The target is the bacterial SCP orthologue domain-containing protein.

Target sequence: MLRDAVRALLTELSRRAPGRSVEVRIPPFGAIQCVAGPRHTRGTPPNVVETDPMTWLLVASGRLPWHEAVGAGRVRASGIRTDISEYLPLIDS

Starting binder: MLSRLETRKILFLVMYQELKENEPNLSPTQKAQLEEFEKIFKRKAAEAAGVKNPDDLTMDQIEDIIWEMDPKQMDALEKEMNAAQAYYDALQ

Predicted structure:
């Protein structure tokens, strides 16, 4: 259930924000690329968002605000263009 | 697009995970709520899978069974989860 929920939300993010400029990683269950723009070029830092499955569930559902999660160190955002908050929440209420 | 069925399953998982995340700090009422949710998940998964004893299922099996529930099975799960939620909300 947690694995499937994580993957369904990752798929929804890639649908709402298609592209290859940001990689979102939720080990061990999956990763996707998203957001339009230049993809990572050699010699520059990649745009990577990484977090655990429980944090992803809360952030993607809107129960934990994106910037709060990043500021608390619960989401690791590495790179210059990693803010995906405009696509959140991924659940329509 | 997330399906309506997927959304229903995710919302219940969110509610459960919020309790699990705060487990060391839960009140006795919230701990009882978490235990009741787990009992409902086990029993409804056993019913859906045709398993007589819920304790014969691993947690991974329970999770897979719930994710694969059809709308009718999910309606039954939601009814019990919503009743438990309302009961514990009134106690807090």
């Amino acid at each position: 259930m947690l694995r499937d929920a994580v993957r369904a939300l990752l798929t929804e993010l890639s649908r709402r924000a298609p592209g290859r400029s940001v990689e979102v990683r939720i080990p061990p269950f999956g990763a996707i690329q998203c957001v339009a723009g230049p993809r990572h070029t050699r010699g520059t830092p990649p745009n990577v968002v990484e977090t655990d499955p429980m944090t992803w569930l809360l952030v993607a559902s809107g129960r934990l605000p994106w910037h709060e999660a990043v500021g608390a160190g619960r989401v690791r955002a590495s790179g210059i263009r990693t803010d995906i908050s405009e696509y959140l929440p991924l659940i329509d209420s | 697009m997330l399906s309506r069925l997927e959304t229903r399953k995710i919302l219940f998982l969110v509610m459960y995970q919020e309790l699990k995340e705060n487990e060391p700090n839960l009140s006795p009422t919230q701990k009882a709520q978490l235990e009741e949710f787990e009992k409902i998940f086990k029993r409804k998964a056993a019913e859906a899978a045709g398993v007589k004893n819920p304790d014969d299922l691993t947690m991974d099996q329970i999770e897979d069974i719930i994710w694969e529930m059809d709308p009718k099975q999910m309606d039954a799960l939601e009814k019990e989860m919503n009743a438990a939620q309302a009961y514990y909300d009134a106690l807090q």

All structures and binding effects described here came from computation, and none was measured.

The first variant, Q17V/E63L, ranked higher than the starting design and became the template. On binder helix 1, V17 kept the contact Q17 had made with target M54 and traded target L57 for L58. On helix 3, L63 still lay against target M1, while the hydrogen bond to that residue's backbone passed from E63 to binder D64. Both mutations put nonpolar side chains beside nonpolar target residues, which plausibly helped, but neither was tested alone.

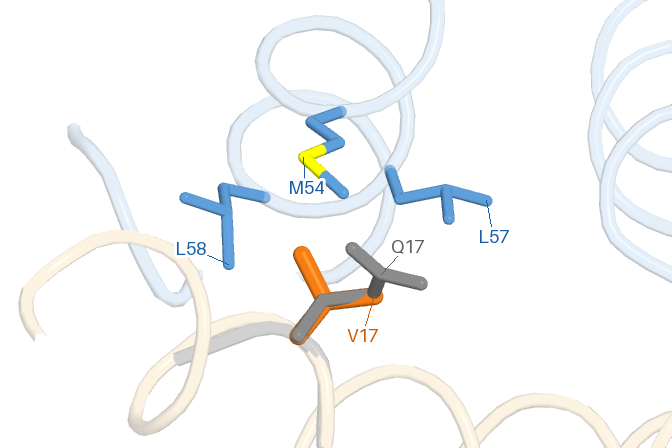
Q17V beside target M54, L57 and L58, with the old side chain in gray, the new one in orange and the target residues in blue. In every panel, a dashed line is a polar contact in that particular model; the text counts only contacts that most of the models share.

K9E, on helix 1, scored far below the template and was dropped. Lysine and glutamate both only grazed target M1, although binder I66 lost its contact with that methionine. The charge reversal may have mattered, but the contacts did not explain so large a fall.

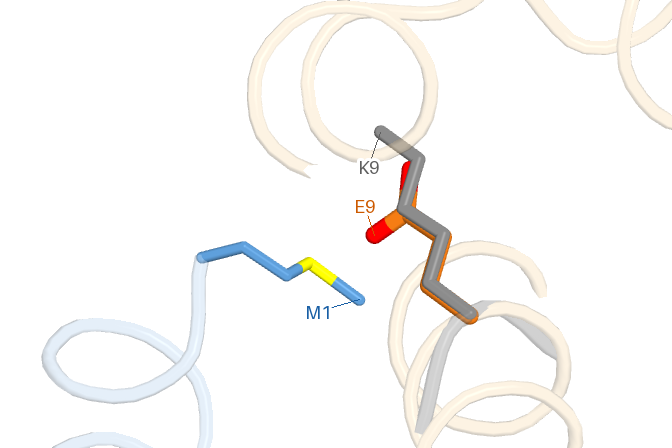
K9E near target M1.

W67N was predicted to diminish binding, so the tryptophan stayed. From helix 3, its broad ring had covered target M1, D4 and A5. Asparagine still reached M1 and hydrogen-bonded to D4, but it lost A5, and binder L2 lost its backbone hydrogen bond to target E12. The new polar contact apparently could not replace the packing of a large aromatic group.

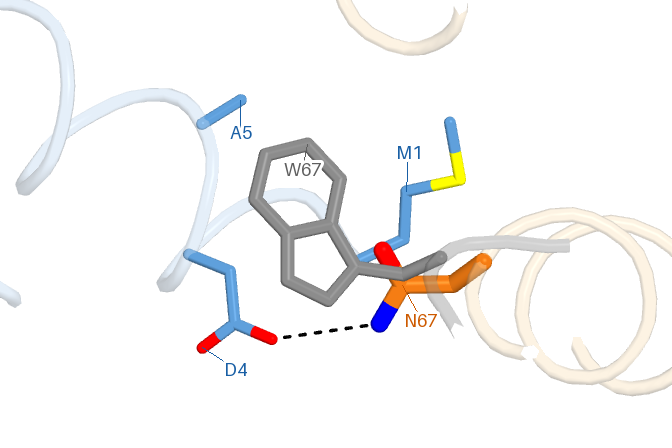
W67N with target M1, D4 and A5.

L11R was predicted to boost binding and was carried forward. The leucine on helix 1 had rested on target I91, whereas arginine reached further along the target's C-terminal loop, hydrogen-bonding to the backbone of D92 and lying against S93. A long polar side chain probably suited this partly polar stretch better than a purely greasy one.

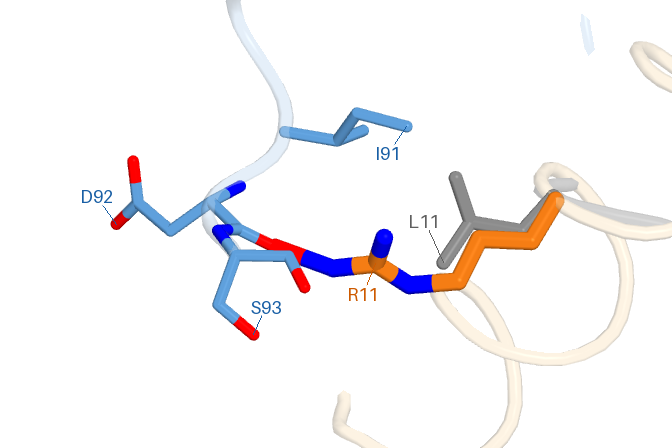
L11R alongside target I91, D92 and S93.

The double mutation E6W/R11F ranked far lower, and the template was kept. Binder E6 had only skimmed target A8, while R11 had engaged target D92 and S93. The variant could not be placed reliably on the target, leaving no new contacts to interpret. A phenylalanine side chain cannot hydrogen-bond as arginine did, but either bulky ring could have caused the drop.

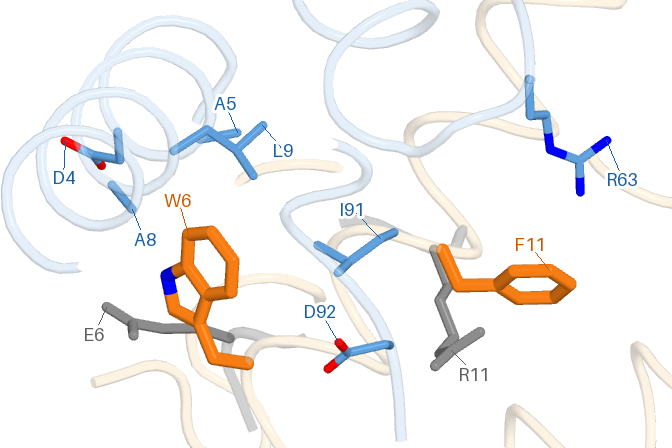
E6W/R11F, with target residues including A8, I91 and D92.

R11A scored below the template and was set aside. Alanine gave up the contacts with target D92 and S93 and scarcely reached I91. This single mutation suggested that a side chain at position 11 needed some length, polarity or both.

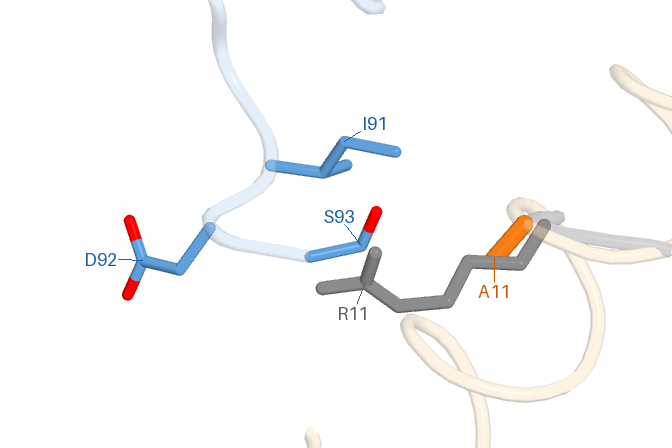
R11A next to target I91, D92 and S93.

On helix 1, E18H was predicted to be harmful and was not adopted. The glutamate had leaned on target L58 and formed a salt bridge with target R63. Histidine touched R63 and hydrogen-bonded to it but lost L58, and binder I66 came away from target M1. A mostly neutral ring was likely a poorer partner for arginine than a negatively charged carboxylate.

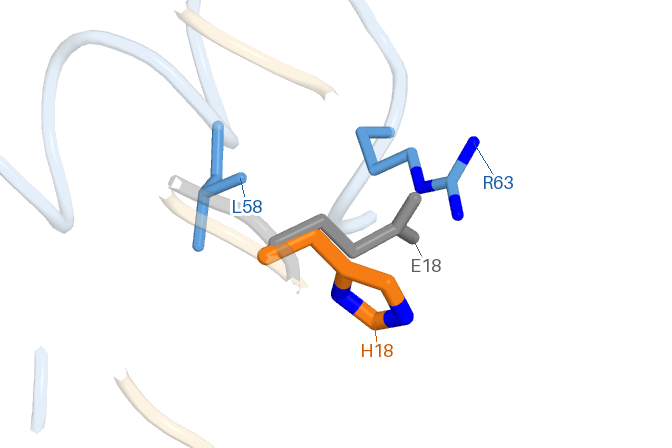
E18H with target L58 and R63.

The L2F/I10V variant was predicted to bind much more weakly, so neither mutation was kept. In the binder's N-terminal loop, F2 retained target A8 and E12 and added L9 and I91, but lost the backbone hydrogen bond to E12. On helix 1, I10 had touched target A5, L9 and I91, while V10 reached only I91. Binder M1 also left target R15, and binder V17 left target L58. The larger ring may have displaced the loop, though this variant could not separate the two mutations.

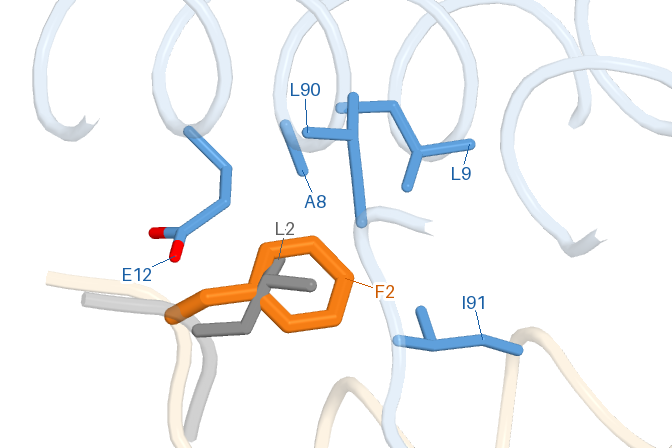
L2F among target A8, L9, E12, L90 and I91.

V14Q ranked lower, leaving the template unchanged. Both side chains met target L57, S61 and R63 from helix 1, and the variant even added contacts between binder R11 and target I91 and between binder V17 and target L57. One plausible cost was burying a polar amide against leucine with no hydrogen bond to repay the loss of water.

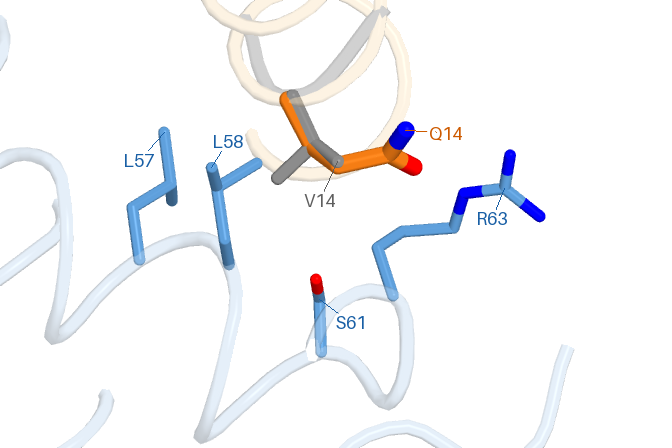
V14Q facing target L57, L58, S61 and R63.

R11V/E18L scored far below the template and was discarded. V11 lost the contacts with target D92 and S93 and only brushed I91. L18 sat against target L58 and R63 but could not form the salt bridge. Losing both polar interactions may have accounted for the result, with the share of each unknown.

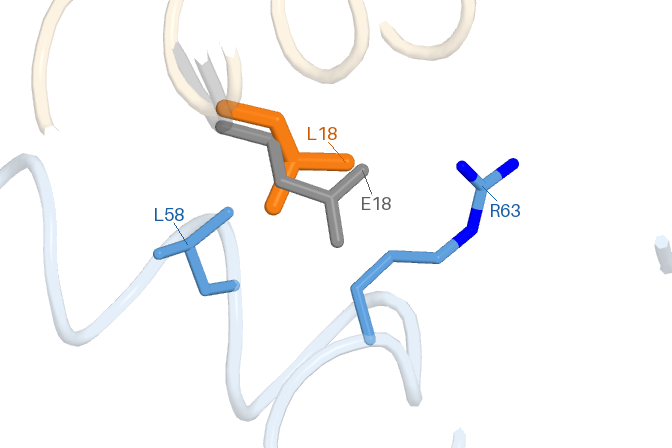
E18L beside target L58 and R63.

At the binder's N-terminus, M1W was predicted to diminish binding, and methionine was retained. Tryptophan rested on target R15 just as methionine had. The extra bulk found no new partner, and the contacts gave no clear reason for the decline.

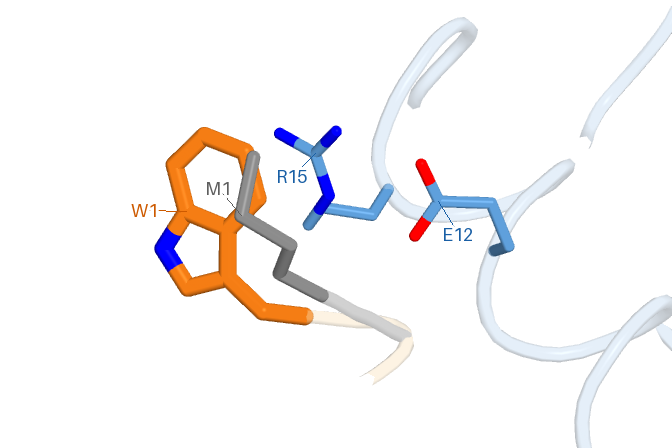
M1W near target E12 and R15.

E21S ranked higher and joined the template. On helix 1, serine kept the contact with target M54 but gave up glutamate's salt bridge to target R74, while binder T7 gained a contact with target I91. Exposed salt bridges often contribute little because water competes for both charges. The smaller residue may also have let the helix settle differently.

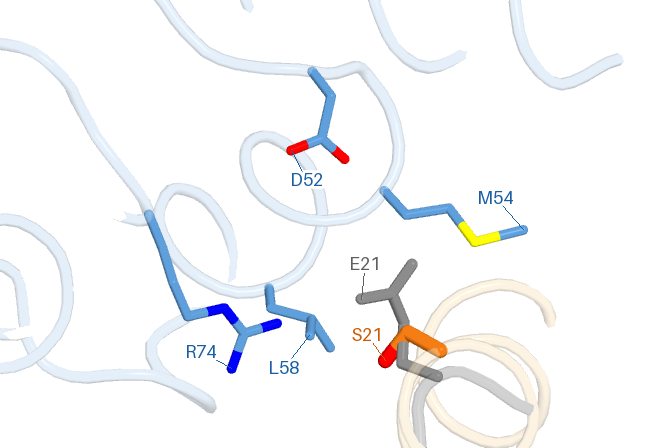
E21S with target D52, M54, L58 and R74.

I62A, on helix 3, was predicted to be helpful and was kept. Neither isoleucine nor alanine made a consistent contact with the target, so the interface offered no explanation. An indirect effect through the binder's own packing was possible, but remained a guess.

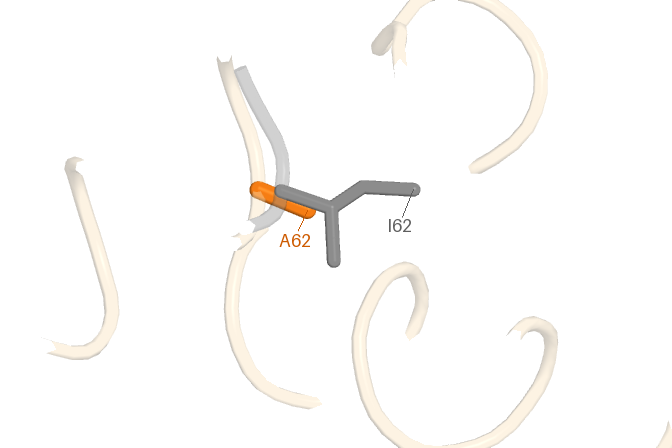
I62A, with no target residue close enough to be drawn.

L13Y scored above the template and was carried forward. From helix 1, leucine had touched target M1, L2 and L57, and tyrosine kept the latter two while exchanging M1 for A5. Binder V17 gained target L2, and binder K20 gained target M54. Target M1 lost its contacts with binder I66 and W67 but formed a backbone-to-backbone hydrogen bond with binder D60. The larger ring seemed to fill this nonpolar patch well and to favor a different seating of the target's N-terminus.

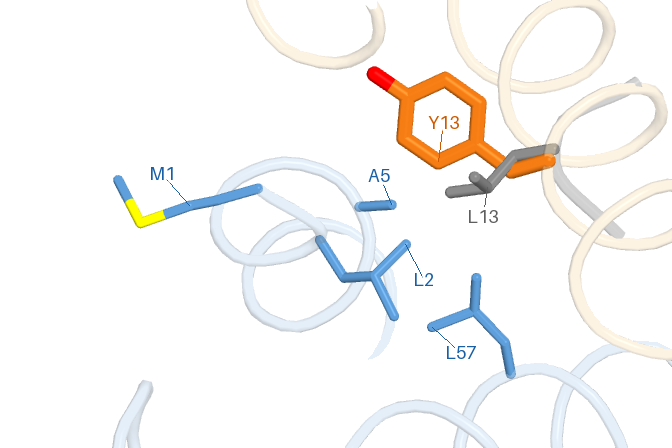
L13Y among target M1, L2, A5 and L57.

R11E was predicted to be harmless, ranking about level with the template, which kept its arginine. R11 had been touching target I91 and hydrogen-bonding to the D92 backbone. Glutamate only grazed I91, while binder E18 gained packing against target R63. Since the opposite charge was tolerated, neither the positive charge nor that hydrogen bond looked essential in this template. A general preference for a long polar side chain better fitted all the variants at this position.

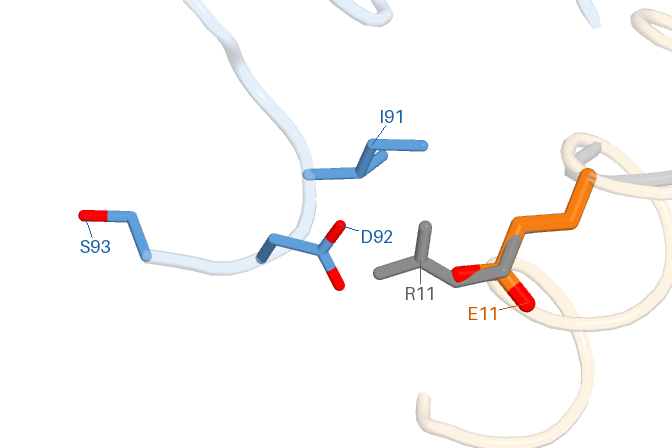
R11E alongside target I91, D92 and S93.

I10V/S21V scored about the same as the template and was not adopted. Binder position 10 switched from target L9 to I91, position 21 stayed on target M54, and binder E18 added packing against target R63. Both mutations may have been neutral, or their effects may have cancelled. This cast suspicion on L2F in the earlier L2F/I10V variant, although the templates differed and I10V was never tested alone.

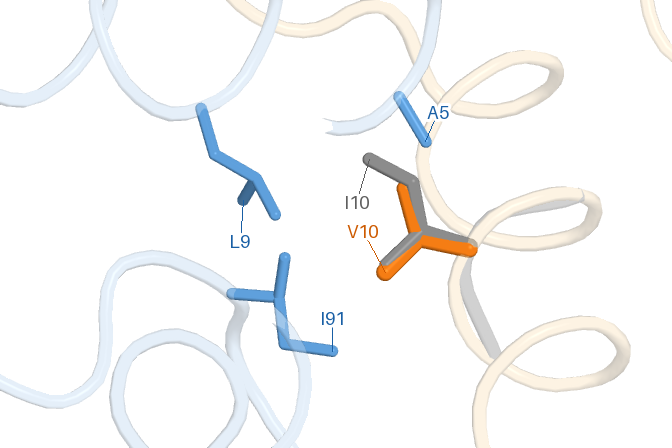
I10V near target A5, L9 and I91.

The best design overall carried L11R/L13Y/Q17V/E21S/I62A/E63L. It ranked far higher than the start, and its interface was predicted with confidence.

Final sequence: MLSRLETRKIRFYVMYVELKSNEPNLSPTQKAQLEEFEKIFKRKAAEAAGVKNPDDLTMDQALDIIWEMDPKQMDALEKEMNAAQAYYDALQ

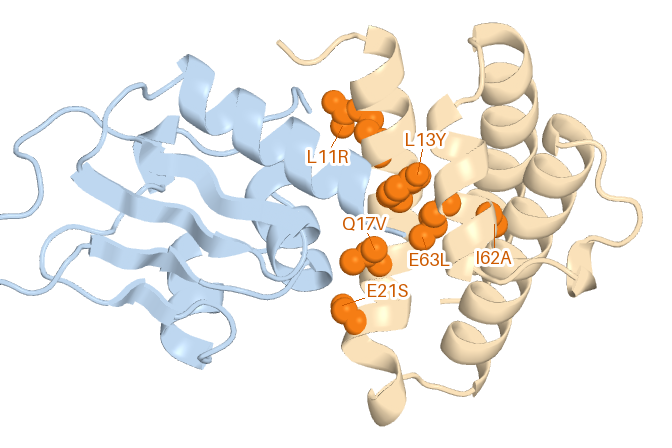
The whole final complex, with the target in pale blue, the binder in pale orange and the side chains that differ from the start as orange spheres.

Against this target, the predictions favored a largely nonpolar face on binder helix 1: an aliphatic residue at 10 near target L9 and I91, tyrosine at 13 against target L2, A5 and L57, and compact hydrophobic residues at 14 and 17 along target M54, L57 and L58. Around that face, they preferred glutamate at 18 to pair with target R63, a long polar residue at 11 beside the target's C-terminal loop, and a small uncharged residue at 21.

On helix 3, the favored arrangement had tryptophan at 67 over target D4, A5 and A8, with binder D60, L63 and D64 around the target's N-terminus and alanine at 62 making no steady target contact. The binder's own M1 and L2 were best left in place against target R15, A8 and E12.

The predictions argued against glutamate at binder position 9, a short side chain at 11, a polar amide at 14 or 67, loss of the acid at 18, and tryptophan at 1. Aromatic residues at 2, 6 and 11 also looked risky, though each appeared only alongside another mutation.